Q: Midway along a β-strand of this target sits a phenylalanine that four residues of the starting binder pack against, an unusually greasy landmark for an exposed strand. Which protein is it, and what is being docked there?

A: The target is a DUF4440 domain-containing protein from Bacteroidota, and the binder is an 84-residue minibinder. Every structure and every verdict below comes from computation; nobody has measured an affinity.

Q: Here are the two chains, each numbered from its first residue.
Target: MKKLKLALLFISIIGCKQDPNTNKDATDILDKNENAILAINMNYVAGWKNMNEEQIMSLFEDNARIQPNSLKPIEGKENIRSFWFPKDSSITIINTFKTELLNLDIKDSLAITTHTTLLDWTYKKDTIQFGMIQNGINTTIYRKQEDSSWKIWRKMWTDIYSKRK
Starting binder: SEEEIVRKTRRLIEYLREQGQIDDDVRRELLDLLDRKEYAEVLDILMDKVSPDYMYSLFGYGPAANPDNIEVLEFLQKQAKAEQ

Here is the predicted structure of the unmutated complex.
């Protein structure tokens, strides 16, 4: 029966995916941290596309700060939540949210990314409606938590251009 | 009344200047346009010169939020639509 040959072949292929090389331990740790940071940005973008408040807010530390373009900083996760997700009749629709990674730097328990962003959104409240397109640069600083997960500690952006649509 | 809404629009323009969102040249241009009832151009300049995030903050949660801002934007949008 050829099953034993196929099983041995599969075991060999699966075993090749495992790397017992001790030099790979440091590389595996860096890859894991980089993947965690990249996943945070993916979840941030996905959260906004779906308007999923908890998906977005769960990425932030309790003492996080954001600084939107031309605004003073908004301090604390709950103030950020209130700013982005007010308990009123307003609706925000995200039509486009694209990011491109420019830089990713990790040192010890801190990570820094820069991304380009293109954001196209519409705001509605009562009888008013307006839409905006903004293209900018985001800097995000992450801190490693005691449980080894990563959270956004600081996020700020500037617009390169914007326009009414 | 139109007169009351125009006063509220003037207050918003002065507030934006005080906060550094527009410079004095833009403030003077907006006030002149407002005096001439060029409401569509007032709206166009506001939407061009005030950043998207700051515009959002005028209607949401935060120190810049003011119910008068909603009324002003409603008026300007209605006038701009009527001029098209």
């Amino acid at each position: 029966m050829k099953k034993l040959k196929l099983a041995l072949l599969f075991i060999s292929i699966i075993g090749c995916k495992q790397d017992p090389n001790t030099n790979k331990d440091a590389t595996d740790i860096l890859d894991k941290n980089e993947n965690a940071i990249l996943a945070i940005n993916m979840n941030y973008v996905a959260g906004w596309k779906n308007m999923n408040e908890e998906q977005i807010m769960s990425l932030f530390e309790d003492n996080a700060r954001i600084q939107p373009n031309s605004l003073k900083p908004i301090e604390g996760k709950e103030n950020i939540r209130s700013f982005w997700f007010p308990k009123d009749s307003s609706i925000t629709i995200i039509n486009t949210f694209k990011t491109e990674l420019l830089n990713l730097d990790i040192k010890d328990s801190l990570a820094i990314t820069t991304h380009t962003t293109l954001l196209d959104w519409t705001y509605k409240k009562d009888t008013i409606q307006f839409g905006m397109i903004q293209n900018g640069i985001n800097t995000t600083i992450y801190r490693k938590q005691e449980d080894s997960s990563w959270k956004i500690w600081r996020k700020m952006w500037t617009d390169i251009y914007s326009k009414r649509k | 009344s139109e007169e009351e809404i125009v006063r509220k629009t003037r207050r918003l323009i002065e507030y934006l200047r005080e906060q550094g969102q527009i410079d004095d040249d833009v403030r003077r241009e907006l006030l002149d346009l407002l005096d001439r009832k060029e409401y569509a151009e007032v709206l166009d300049i506001l939407m061009d010169k005030v950043s998207p995030d700051y515009m959002y903050s005028l209607f949401g949660y935060g120190p810049a939020a003011n119910p008068d801002n909603i009324e002003v934007l409603e008026f300007l949008q209605k006038q701009a639509k009527a001029e098209q």

A: The phenylalanine is target Phe130. Binder Met47, Met55, Phe59 and Leu73 pack on it. Nearby, binder Asp44 forms a salt bridge with target Arg164, and binder Tyr56 reaches target Phe83 and Tyr123. This start is the first parent sequence.

Q: Take S51L, in the loop before helix 4. What happens?

A: Predicted binding is far weaker, so the parent sequence stays. Ser51 hydrogen-bonds to target Ser70. Leucine cannot make that bond, which probably contributes, though the model finds no reliable placement from which to read new contacts.

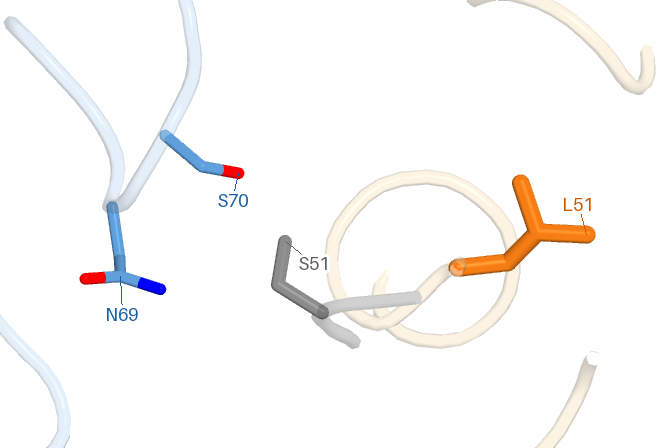
S51L laid onto the earlier design's pose, near target Asn69 and Ser70, with the old side chain gray, the new one orange and the target's residues blue. The close-ups each come from a single predicted structure, whose polar contacts are dashed; the text counts only contacts that most of the models share.

Q: And D53S, near the start of helix 4?

A: Predicted affinity decreases greatly, and the replacement is dropped. Asp53 packs on target Pro68 and Trp157 and hydrogen-bonds to Gln134 and Trp157, despite the like charge of Asp159 close by. Serine is smaller and uncharged, so it may replace those contacts poorly; its own docking is too uncertain to show.

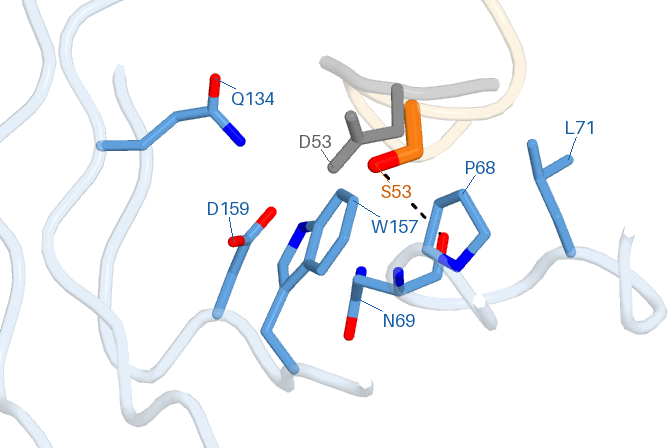
D53S beside target Pro68, Asn69, Leu71, Gln134, Trp157 and Asp159.

Q: What of S51I + M55E + P63H, spanning two loops and helix 4?

A: Computed binding goes down sharply, leaving the parent sequence unchanged. Ser51 bonds to target Ser70, Met55 packs on Phe130 and Met132, and Pro63 has no steady target contact. A charged glutamate probably suits that greasy pair badly, but the three replacements cannot be separated, and the new interface is unresolved.

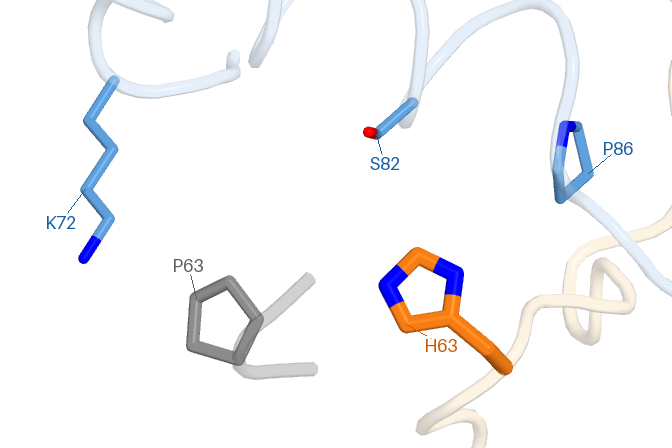
P63H laid onto the earlier design's pose, near target Lys72, Ser82 and Pro86.

Q: Next, D44N + P52D + Y56R, in helices 3 and 4?

A: This design is expected to be a far weaker binder and is not kept. Asp44 pairs with target Arg164; Pro52 packs on Met132, Gln134 and Ser162; Tyr56 packs on Phe83 and Tyr123 and hydrogen-bonds to the backbone of Phe83 and Trp84. Asparagine lacks the charge for the salt bridge, one plausible cost among three. No dependable pose shows what replaces these contacts.

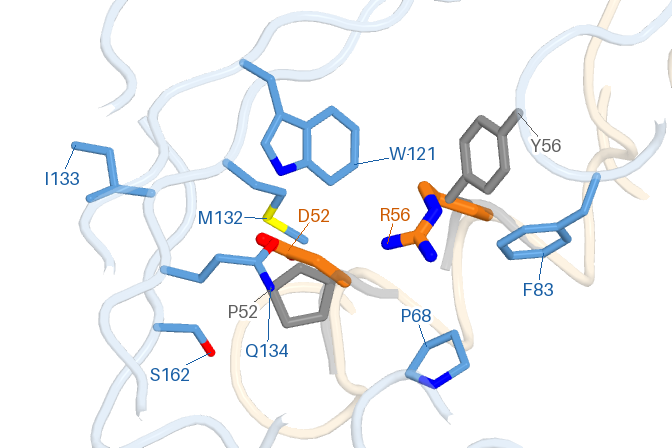
Y56R and P52D laid onto the earlier design's pose, near target Pro68, Phe83, Trp121, Met132, Ile133, Gln134 and Ser162.

Q: How does S51T + P52I + Y54N fare, at the loop and first turn of helix 4?

A: Far worse: predicted binding is much weaker, and the parent sequence stands. Tyr54 packs on target Leu71, and asparagine offers no aromatic ring there, a possible loss. Threonine keeps a hydroxyl and isoleucine is nonpolar, so the old contacts to Ser70 and Met132 do not explain the whole result. The new ones cannot be trusted.

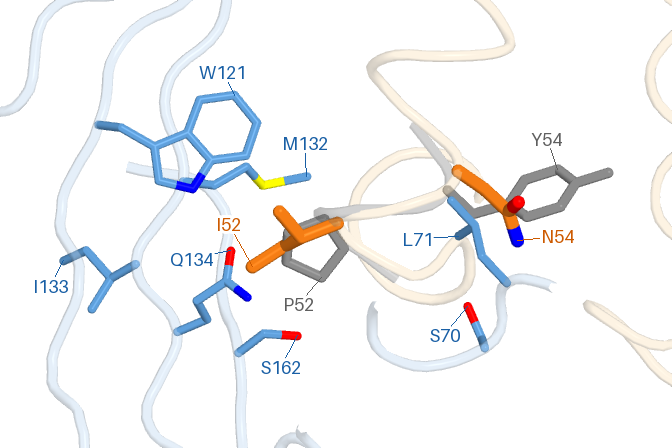
P52I and Y54N laid onto the earlier design's pose, near target Ser70, Leu71, Trp121, Met132, Ile133, Gln134 and Ser162.

Q: M47W + M55E + Y61L touches helix 3, helix 4 and the loop after it. The outcome?

A: Predicted affinity drops a long way, so none of the three is carried forward. Met47 packs on target Phe130, Met132 and Arg164, Met55 shares the first two, and Tyr61 only grazes Ser82. Glutamate again brings charge to a nonpolar patch, which may hurt. The model gives no settled arrangement, so the shares of tryptophan and leucine stay unknown.

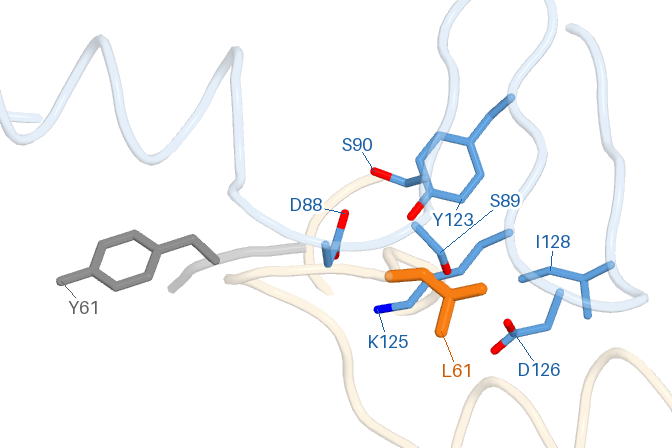
Y61L laid onto the earlier design's pose, near target Asp88, Ser89, Ser90, Tyr123, Lys125, Asp126 and Ile128.

Q: And Y61G alone, in that same loop?

A: Computed binding goes up, and Y61G joins the parent sequence. Where Tyr61 lightly met target Ser82, Gly61 lightly meets Ser82, Phe83 and Pro86. Glycine's small size may let the loop sit closer. The gain comes even though Met47 loses packing on Met132 and Glu74 loses packing on Ile128.

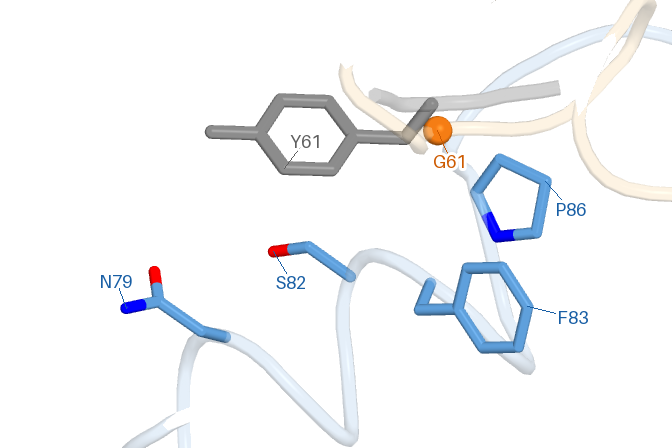
Y61G beside target Asn79, Ser82, Phe83 and Pro86.

Q: P52H now, at the first residue of helix 4?

A: It is expected to be a much weaker binder, and proline is retained. Pro52 packs on target Met132, Gln134 and Ser162. Histidine lacks proline's rigid ring, which may matter at a helix start, but with no clear docked position the contacts cannot confirm it.

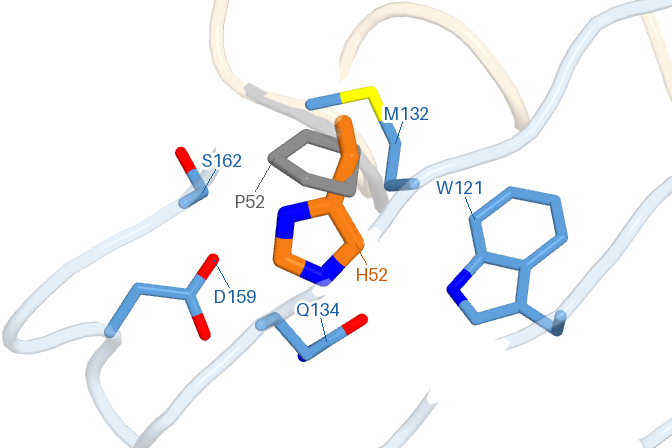
P52H beside target Trp121, Met132, Gln134, Asp159 and Ser162.

Q: What about L16A + I70D + L73M, one in helix 1 and two in helix 5?

A: Predicted binding is stronger, and all three enter the parent sequence. Position 16 has no steady target contact before or after. Ile70 packs on target Lys125; Asp70 packs on Lys125 and Ile128 and adds a salt bridge with Lys125, a likely help given their opposite charges. Met73 keeps Ile128 but loses Phe130. Elsewhere, Asp53 gains Leu71 and Tyr56 gains Trp121, so the credit remains shared.

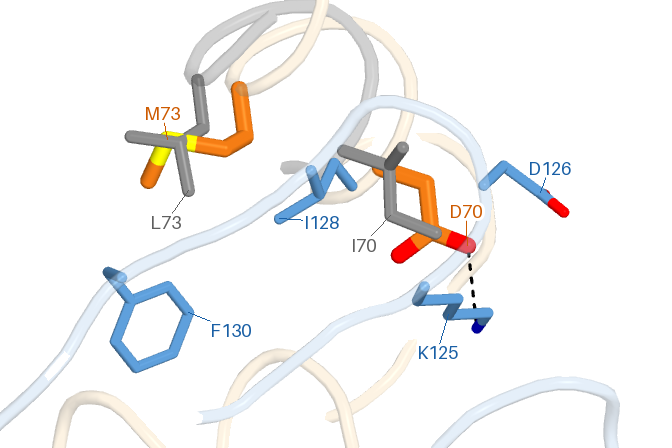
I70D and L73M beside target Lys125, Asp126, Ile128 and Phe130.

Q: Then Y54F + Y56W + N66S, two in helix 4 and one in the following loop?

A: Predicted affinity increases, and the trio is carried forward. Phe54 keeps Tyr54's packing on target Leu71. Trp56 packs on Trp48, Phe83, Trp84, Thr92 and Trp121, keeping a hydrogen bond to Phe83's backbone but losing the one to Trp84's and the packing on Tyr123. Its larger aromatic surface probably suits this pocket. Position 66 has no steady contact either way, and no design isolates the three.

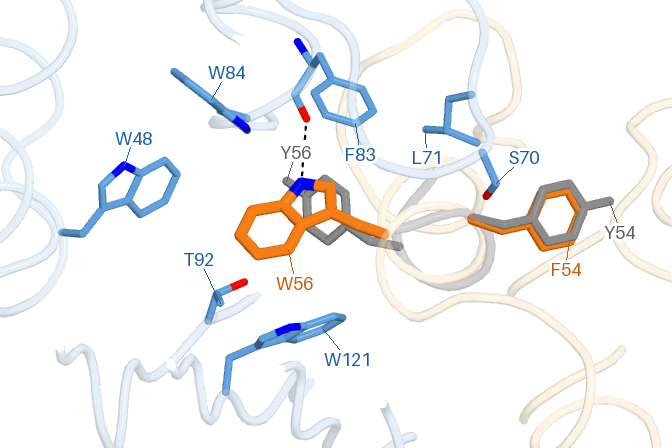
Y56W and Y54F beside target Trp48, Ser70, Leu71, Phe83, Trp84, Thr92 and Trp121.

Q: G62D, next to the glycine at 61?

A: Predicted binding is far weaker, and Gly62 stays. It lightly touches target Ser82 and Phe83; Asp62 touches only Phe83, and neighboring Gly61 loses a backbone-to-backbone hydrogen bond with Ser82. The bulkier, charged side chain may disturb this close-fitting loop.

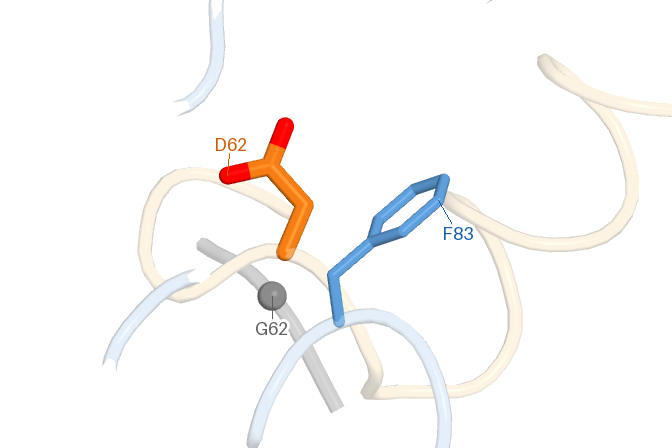
G62D beside target Phe83.

Q: D53Y + F54V + G60L, across helix 4 and its trailing loop?

A: Computed binding falls steeply, so the parent sequence is untouched. Asp53 holds target Pro68, Leu71, Gln134 and Trp157, Phe54 packs on Leu71, and Gly60 brushes Phe83 and Pro86. Valine offers Leu71 less surface than phenylalanine, one possible cost. The replacements are not separable, and their contacts cannot be read with confidence.

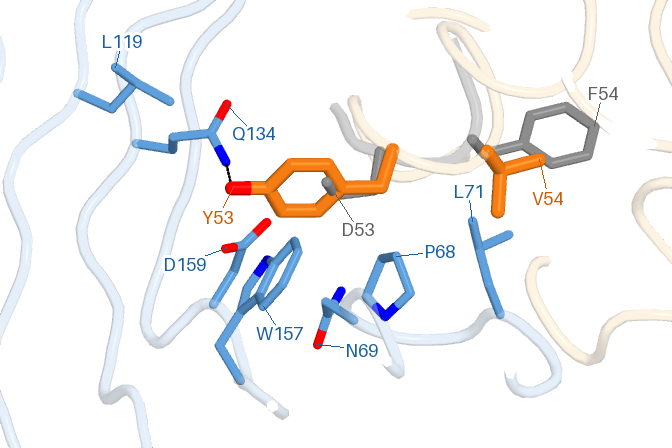
D53Y and F54V beside target Pro68, Asn69, Leu71, Leu119, Gln134, Trp157 and Asp159.

Q: M55K by itself, in the middle of helix 4?

A: It is expected to be a far weaker binder, and methionine remains. Lys55 still packs on target Phe130 and Met132, as Met55 does, but its positive charge now lies close to Arg164. That repulsion is a reasonable explanation.

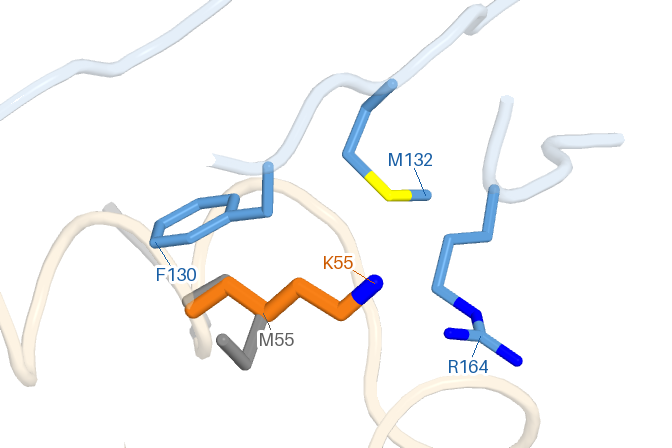
M55K beside target Phe130, Met132 and Arg164.

Q: W56R + G61V + D70I, in helix 4, the loop and helix 5?

A: A large decrease in predicted affinity; nothing is carried forward. Arg56 hydrogen-bonds to target Thr92 and to the backbone of Phe83 and Trp84, yet loses packing on Trp48, Phe83 and Trp84. Val61 packs on Ser82 without Gly61's backbone bonds to Ser82 and Phe83. Ile70 still packs on Lys125 and Ile128 but cannot form the salt bridge. Lost aromatic packing may contribute, in unknown proportion.

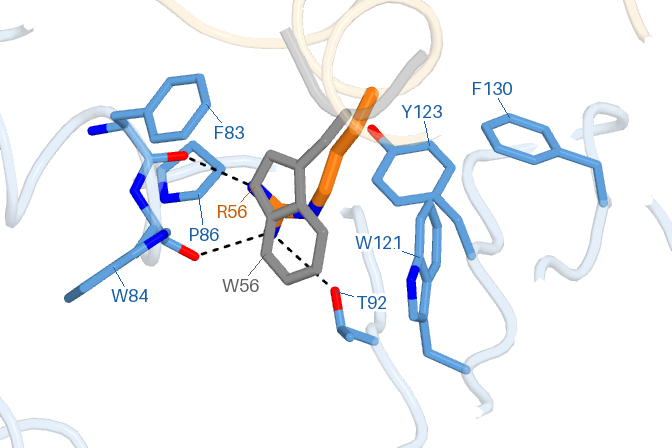
W56R beside target Phe83, Trp84, Pro86, Thr92, Trp121, Tyr123 and Phe130.

Q: And D53E + M55Q + F59I, all in helix 4?

A: Predicted binding is much weaker, and the parent sequence holds. Glu53 keeps Asp53's contacts and adds target Asn69. Ile59 still packs on Tyr123 and Phe130, with a new backbone hydrogen bond to Tyr123. Gln55, however, only skims Phe130 and Met132, and Trp56 loses Trp48 and Thr92. Glutamine's polarity may be part of the problem, but the three are not isolated.

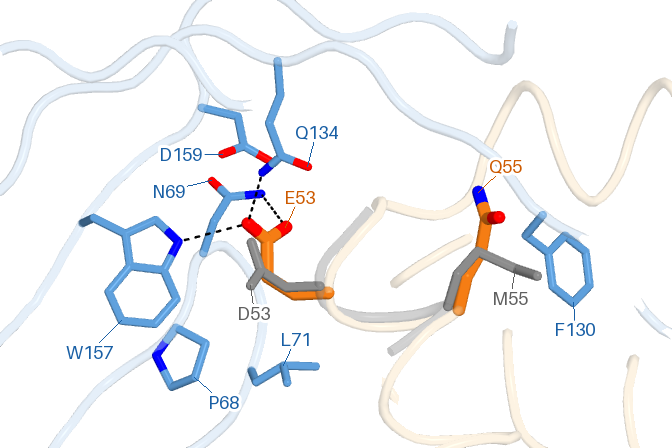
D53E and M55Q beside target Pro68, Asn69, Leu71, Phe130, Gln134, Trp157 and Asp159.

Q: Which sequence is the overall best?

A: The one carrying Y61G, L16A, I70D, L73M, Y54F, Y56W and N66S. It is predicted to bind far more strongly than the start.
Final binder: SEEEIVRKTRRLIEYAREQGQIDDDVRRELLDLLDRKEYAEVLDILMDKVSPDFMWSLFGGGPAASPDNDEVMEFLQKQAKAEQ

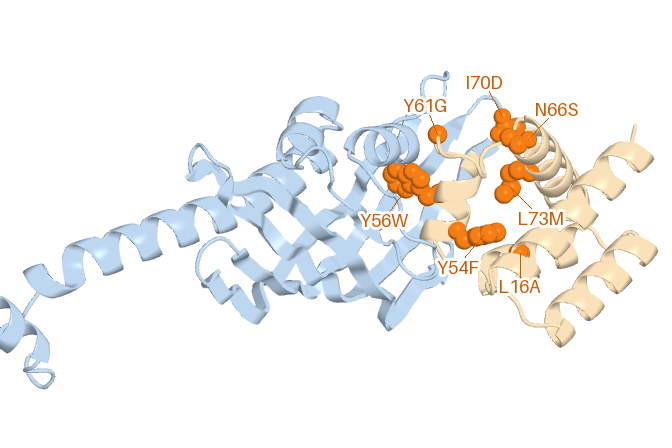
The whole final complex, target pale blue and binder pale orange, with side chains that differ from the start as orange spheres.

Q: What does this target want from a binder?

A: The predictions favor a nonpolar, uncharged side chain at 55, against target Phe130 and Met132: lysine fails alone, and glutamate and glutamine fail in combinations. At 56 they favor a broad aromatic, with tryptophan in the best design and arginine in two failed groups. Position 54 seems to suit an aromatic against Leu71.

Keep Asp53, since serine fails alone; even glutamate, with similar contacts, sits in a failed group. Keep Ser51 and Pro52 too: every replacement tried there accompanies a large loss, though only S51L and P52H are tested singly. Asp44, facing Arg164, is best left acidic, on thinner evidence.

The loop near Ser82 and Phe83 favors small residues: glycine at 61 helps alone, and aspartate at 62 hurts alone. An acid at 70 can pair with Lys125, but its benefit is never isolated. Above all, avoid putting charge or polarity against the Phe130 and Met132 patch, or bulk in the glycine loop.